# Swapping nanobody residues against a Nudix hydrolase domain-containing protein

One glutamate stood out on this Nudix hydrolase domain-containing protein: it sat in a loop near the C terminus, where the starting nanobody's framework, CDR1 and CDR3 all converged. All structures and binding outcomes here were computed, not measured.

Target: MRWRTGRQKPTAGRRPRQAARTVVLSPEGEVFLFRSDNSEIGVHWSAPGGGLEPGESPIEGALRELHEETGWTDLRPGPLLCTWEHDFTWHGTPVRQHEHIFLTHGPRREPGDVAAVHRVDGILGWRWWTSAELAAPDVAPLWPPNLADLLAAVRAAAPDPIEPVQLGYVPNRAPSEGA

Starting nanobody: QVQLVESGGGLVQAGGSLRLSCAASYLPVLVSSMAWFRRAPGKEREFVAAITGFNGNTYYADSVKGRFTISRDHAKNTVSLQMNSLRPEDTAVYYCAANSNANLPFPDDEDEYKYWGQGTRVTVSA

The two are predicted to dock like this:
Amino acid sequence: MRWRTGRQKPTAGRRPRQAARTVVLSPEGEVFLFRSDNSEIGVHWSAPGGGLEPGESPIEGALRELHEETGWTDLRPGPLLCTWEHDFTWHGTPVRQHEHIFLTHGPRREPGDVAAVHRVDGILGWRWWTSAELAAPDVAPLWPPNLADLLAAVRAAAPDPIEPVQLGYVPNRAPSEGA
Amino acid sequence: QVQLVESGGGLVQAGGSLRLSCAASYLPVLVSSMAWFRRAPGKEREFVAAITGFNGNTYYADSVKGRFTISRDHAKNTVSLQMNSLRPEDTAVYYCAANSNANLPFPDDEDEYKYWGQGTRVTVSA
């Protein structure tokens, strides 16, 4: 009898949304992340990125969002790191978001004059994360949740890119004694 | 590019144990689909075990259930196959296989796997 792993199924009440992001690594292997607070899932940290505009490819959307949210116009998305899907509420609408996450390298620095963009996008703060912080057992919620594992593989393969990983649908954590 | 290197094969007497290991380069084992297949002399390659997904869901051929255990090791980026209560019919070349898609629909189907190691020989004597 054949059996299957869990494939993504349409979820009633969730609209599909396409998004793209760029993970920026410093020369020391730190990662630049934004902090946001979503009404459904709470506080989480993610790389610069957001929803695609009509007609945009994932890399075009990742490029636009990187420049808009950081002001770092000297950087471009590099190779694809992974894809994944997850659920949250975007501006009052439950969505299932499919993300393409690209990798690039850039100097450790602050974002430029982007405070107005951050207010519109609901970005509450930013920081550079060390690899040890990303791997901590009680790490804050990350997008994607296995970011530390992906970046460990990147470090081990450098300077060559890793095979892009299709993480698939990652369910939100079920209510439990997980605290 | 992705490379898989198996180790741990050898000669063992029936009833004994071996642990096979597969080291992966350029592929994060913990978030990939990983499997073991084997080919006995004169036979087609057959599924042995797989581990997939974030939760590490495991799948086993009926012939090895209860005797073999597949696992992944994040620190070493390896997948292992613990083989207990070995029988002469377990004699085969064992191959590590992988796909960067964490959610394969048919983990027991060799056509689902993109990357393959060169194999490690296991001989179980009576």

Numbering runs sequentially along each chain, with no antibody scheme. The glutamate was target Glu163, in a loop stretching from Asp160 to Val170. The site also included target Asn146 and a helix carrying Asp149, Ala153 and Ala157. Each swap was made in the binder, on the best design so far, and only predicted improvements were carried forward.

## Round 1: Tyr115Leu

Tyr115 in CDR3 lay against target Glu163 and hydrogen-bonded to it. Compared with the start, the predicted binding outcome for leucine was a loss. The variant could not be placed reliably, but a flat ring may cover the glutamate better than a branched side chain.

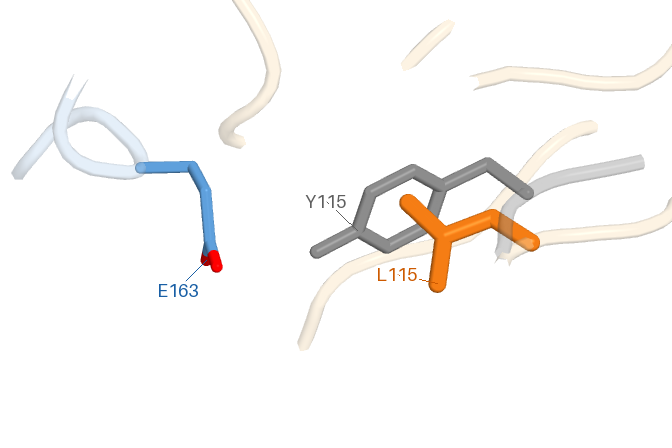
Tyr115Leu, with the old side chain in gray, the new one in orange and target Glu163 in blue. Each close-up shows one of several predicted models, with close polar atoms joined by dashes; the text follows the consensus of the predictions, so the two can differ.

## Round 2: Asn101Leu

Asn101 in CDR3 rested on target Gln166. My reading of the prediction was that leucine weakened binding. Its contacts were uncertain, though an amide plausibly suited the polar glutamine better than a hydrocarbon did.

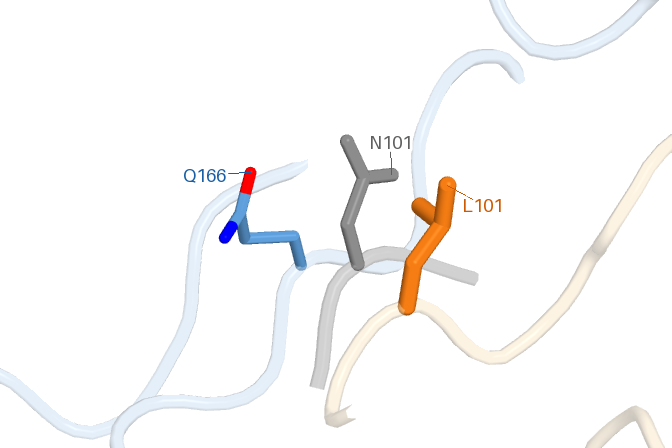
Asn101Leu beside target Gln166.

## Round 3: Pro105Trp

Pro105 in CDR3 only grazed target Trp3, Arg4 and Thr5. Against the start, tryptophan likely lost on modelled binding. No dependable pose emerged. Proline restricts the backbone, so its value may have been in shaping CDR3.

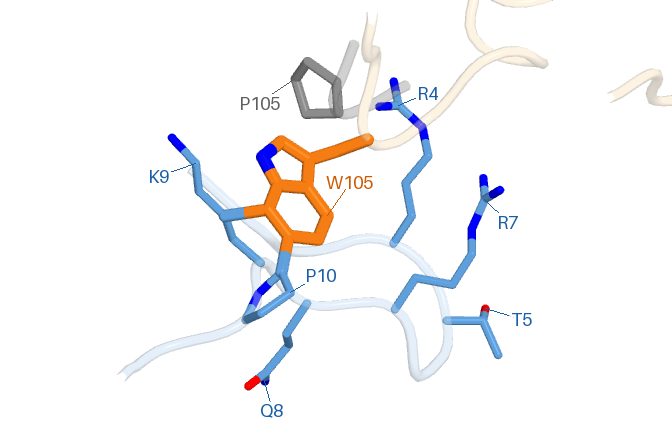
Pro105Trp near target Arg4, Thr5 and Arg7 through Pro10.

## Round 4: Leu27Asp

Leu27 in CDR1 leaned on target Glu163. For aspartate, the computed result was a loss relative to the start. The new arrangement was unresolved, but the swap removed nonpolar surface and may also have brought two negative charges together.

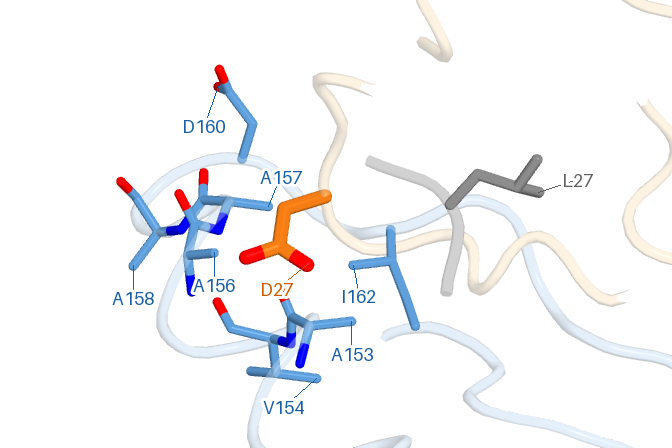
Leu27Asp laid onto the earlier pose, near target Ala153, Ala157, Asp160 and Ile162.

## Round 5: Asn103Ala

Asn103 in CDR3 hydrogen-bonded to the backbone of target Leu167. The prediction suggested that alanine left binding about unchanged. Ala103 gave up that bond and merely brushed target Gln166 and Gly168, so the bond was probably worth little. Asparagine stayed.

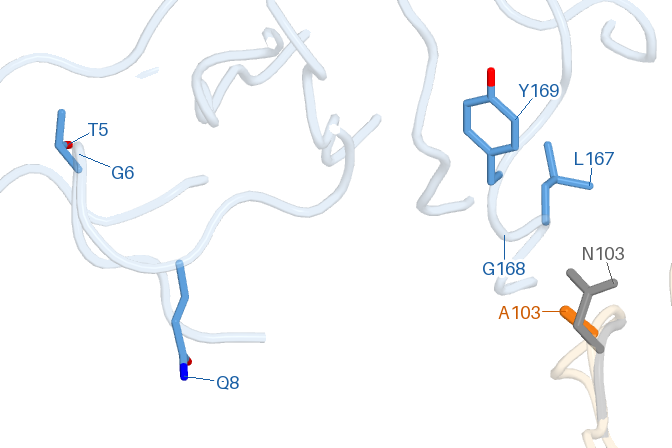
Asn103Ala near target Leu167, Gly168 and Tyr169.

## Round 6: Leu27Asn

This swap replaced Leu27, the CDR1 neighbor of target Glu163, with a neutral amide. Asparagine was predicted to lose to the start, and it yielded no trustworthy pose. Charge alone therefore could not explain both results here, and losing leucine's nonpolar bulk seemed the likelier common cause.

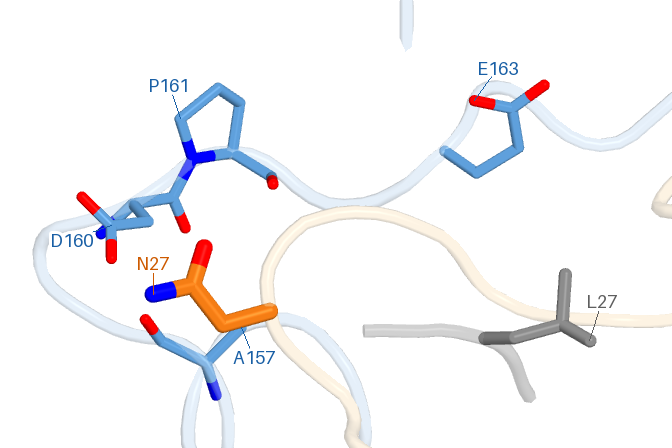
Leu27Asn laid onto the earlier pose, with target Ala157, Asp160, Pro161 and Glu163.

## Round 7: Ser100Asn

Ser100 in CDR3 hydrogen-bonded to the backbone of target Pro164, while its own backbone paired with that of Gln166. Next to the start, the modelled outcome was a wash. Asn100 kept both bonds and added contact with target Glu163, apparently for no net benefit, so serine remained.

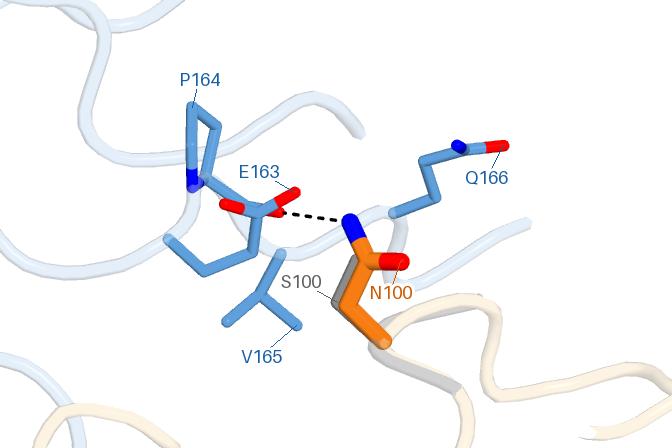
Ser100Asn alongside target Glu163 through Gln166.

## Round 8: Ala102His

Ala102 in CDR3 shared a main-chain hydrogen bond with target Gln166 and nestled against Leu167. Going by the computation, histidine weakened binding. Its placement was unreliable, but I suspected that such closely paired backbones left little room for a ring.

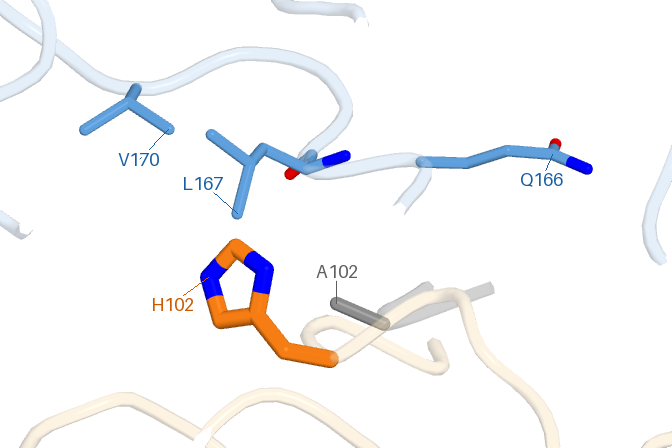
Ala102His with target Gln166, Leu167 and Val170.

## Round 9: Phe54Leu

Phe54 in CDR2 sat against target Val170. Leucine beat the start by a wide margin on predicted binding. Leu54 retained Val170 and also reached target Asn146, while binder Leu27 lost its contact with Glu163. The smaller, branched side chain may have fitted this spot better than a rigid ring. This became the best design so far.

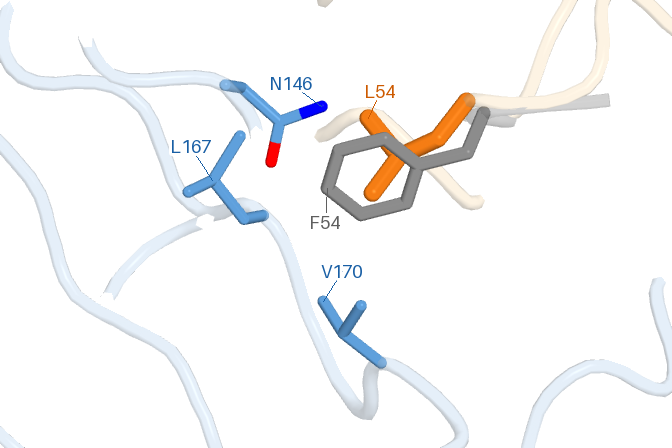
Phe54Leu among target Asn146, Leu167 and Val170.

## Round 10: Pro105Glu

Pro105 now lightly touched target Arg4 and Thr5. Compared with the Leu54 design, the computed outcome for glutamate was a large loss. Glu105 only skimmed Arg4, forming no salt bridge. Such faint contacts did not explain the drop, which again suggested a role for proline in loop shape.

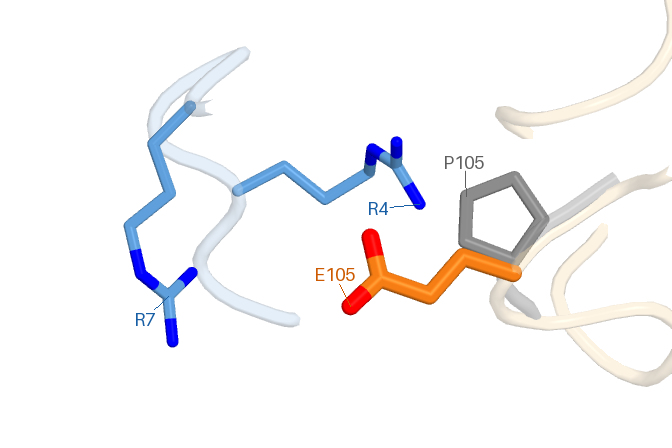
Pro105Glu near target Arg4 and Arg7, with the old binder laid onto the new pose.

## Round 11: Phe106Tyr

Phe106 in CDR3 lay against target Arg2 and Arg4. As I read the prediction, tyrosine left binding much the same. Tyr106 kept only Arg2, while binder Phe47 and Asp108 picked up target Trp3. These shifts around the target's N terminus seemed to matter little, and phenylalanine stayed.

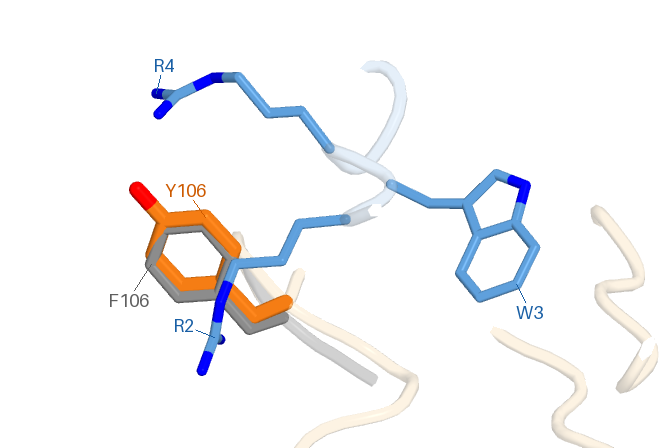
Phe106Tyr with target Arg2, Trp3 and Arg4.

## Round 12: Tyr115Phe

Tyr115 still offered target Glu163 both packing and a hydrogen bond. Against the best design so far, phenylalanine likely won on modelled binding. Phe115 kept the packing without the bond, and binder Leu27 regained its contact with Glu163. Taken with the leucine result, this suggested that the ring was the useful part. Phe115 was carried forward with Leu54.

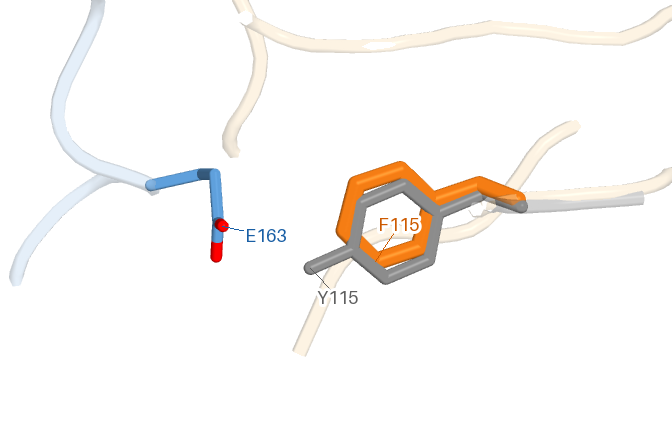
Tyr115Phe beside target Glu163.

## Round 13: Ser100Val

Ser100 was bonded to the backbones of target Pro164 and Gln166. Relative to the design with Leu54 and Phe115, valine brought a large predicted loss. Val100 kept the Gln166 bond and pressed against Glu163 and Pro164, but lost the hydrogen bond to Pro164. Target Glu163 also lost its contact with binder Leu27 and a salt bridge with Lys114, while binder Tyr59 and Pro107 gained target Trp3. Valine's branching probably crowded a tight polar site.

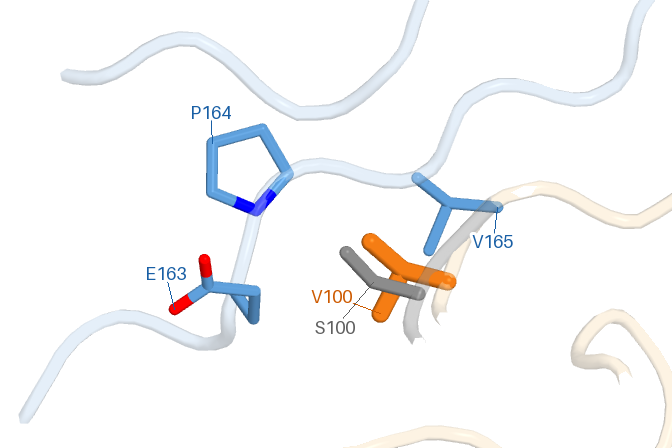
Ser100Val with target Glu163, Pro164 and Val165.

## Round 14: Leu54Tyr

Leu54 touched target Asn146 and Val170. The computation indicated that tyrosine weakened binding greatly. Tyr54 touched the same pair, so simply reaching Asn146 could not explain leucine's advantage. With both aromatics far behind leucine, size and shape seemed the better explanation.

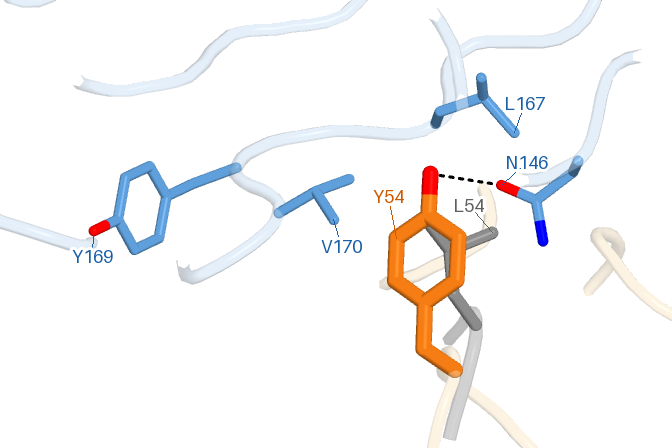
Leu54Tyr among target Asn146, Leu167, Tyr169 and Val170.

## Round 15: Tyr26Gln

Tyr26 in CDR1 rested on target Ala157 and Asp160 and made a main-chain hydrogen bond with Glu163. Glutamine likely tied with the best design so far on predicted binding. Gln26 preserved those contacts and added a bond to the backbone of target Pro161. Binder Ser100 gained contact with Glu163 as Leu27 lost it, and binder Tyr59 met target Trp3. The ring appeared dispensable, though the swap was not kept.

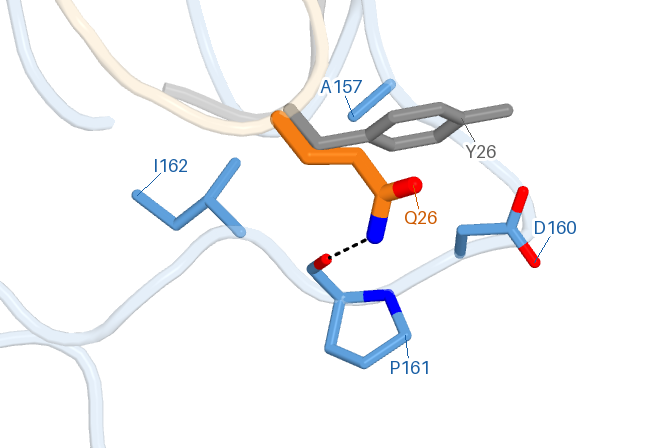
Tyr26Gln with target Ala157, Asp160, Pro161 and Ile162.

## Round 16: Ser100Asn

Ser100, bonded to target Pro164 and Gln166, was again swapped for asparagine, now alongside Leu54 and Phe115. The computed outcome against that design was a loss. As in round 7, Asn100 kept both bonds and touched target Glu163, so the contacts did not explain the difference. Tolerance for extra bulk may have depended on the rest of the binder.

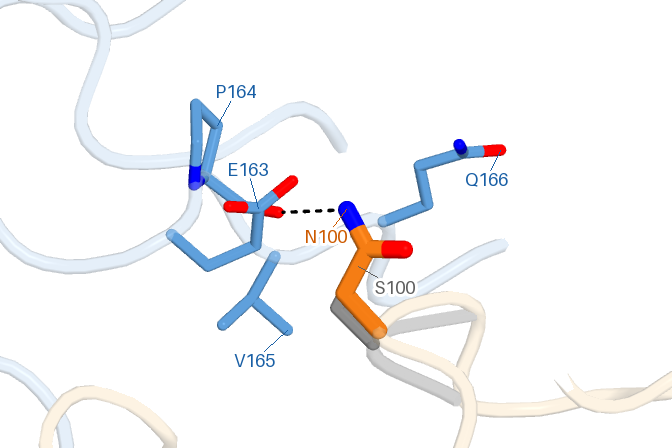
Ser100Asn next to target Glu163, Pro164, Val165 and Gln166.

## Round 17: Asn101Tyr

Asn101 still sat against target Gln166. My take on the prediction was that tyrosine weakened binding. Tyr101 kept that contact, leaving the cause unclear, though both replacements tried here fitted a preference for a small polar residue.

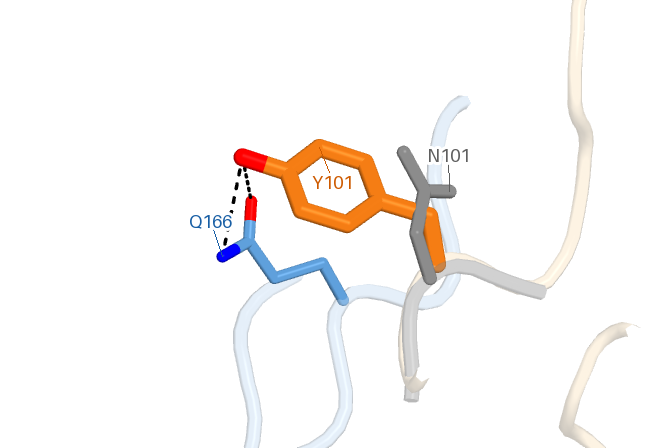
Asn101Tyr beside target Gln166.

## What this target wants from a binder

The best design overall carried Phe54Leu+Tyr115Phe. It was predicted to bind far better than the start, with moderate confidence in the modelled interface.

Final nanobody: QVQLVESGGGLVQAGGSLRLSCAASYLPVLVSSMAWFRRAPGKEREFVAAITGLNGNTYYADSVKGRFTISRDHAKNTVSLQMNSLRPEDTAVYYCAANSNANLPFPDDEDEYKFWGQGTRVTVSA

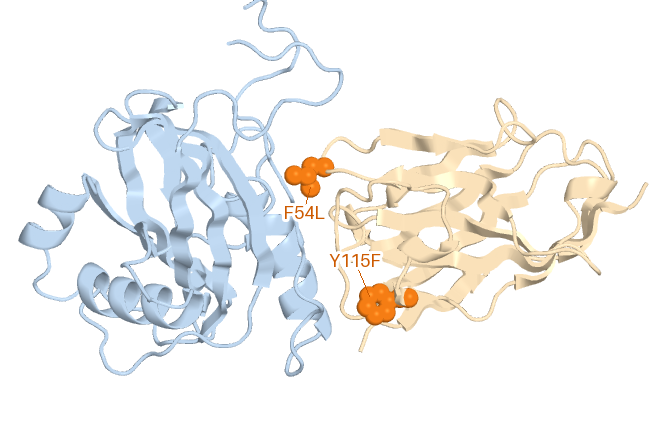
The final complex, with the target in pale blue, the binder in pale orange and the side chains of Phe54Leu+Tyr115Phe as orange spheres.

The predictions favored a binder that gripped the target's C-terminal loop by its backbone, through main-chain bonds from binder positions 26, 100 and 102. Around target Glu163, they preferred phenylalanine at 115 and nonpolar leucine at 27. Against target Asn146 and Val170, they strongly preferred aliphatic leucine at 54. Along target Pro164 to Leu167, they favored the small binder residues Ser100, Asn101 and Ala102. Binder Pro28, Leu30, Val31 and His74 also lined the site but were never varied, while positions 26, 103 and 106 each tolerated the one swap tried.

The predictions argued against aromatic rings at 54, short polar side chains at 27, added bulk at 100 through 102, and removing the ring at 115. They also favored leaving Pro105 alone, however little of the target it touched.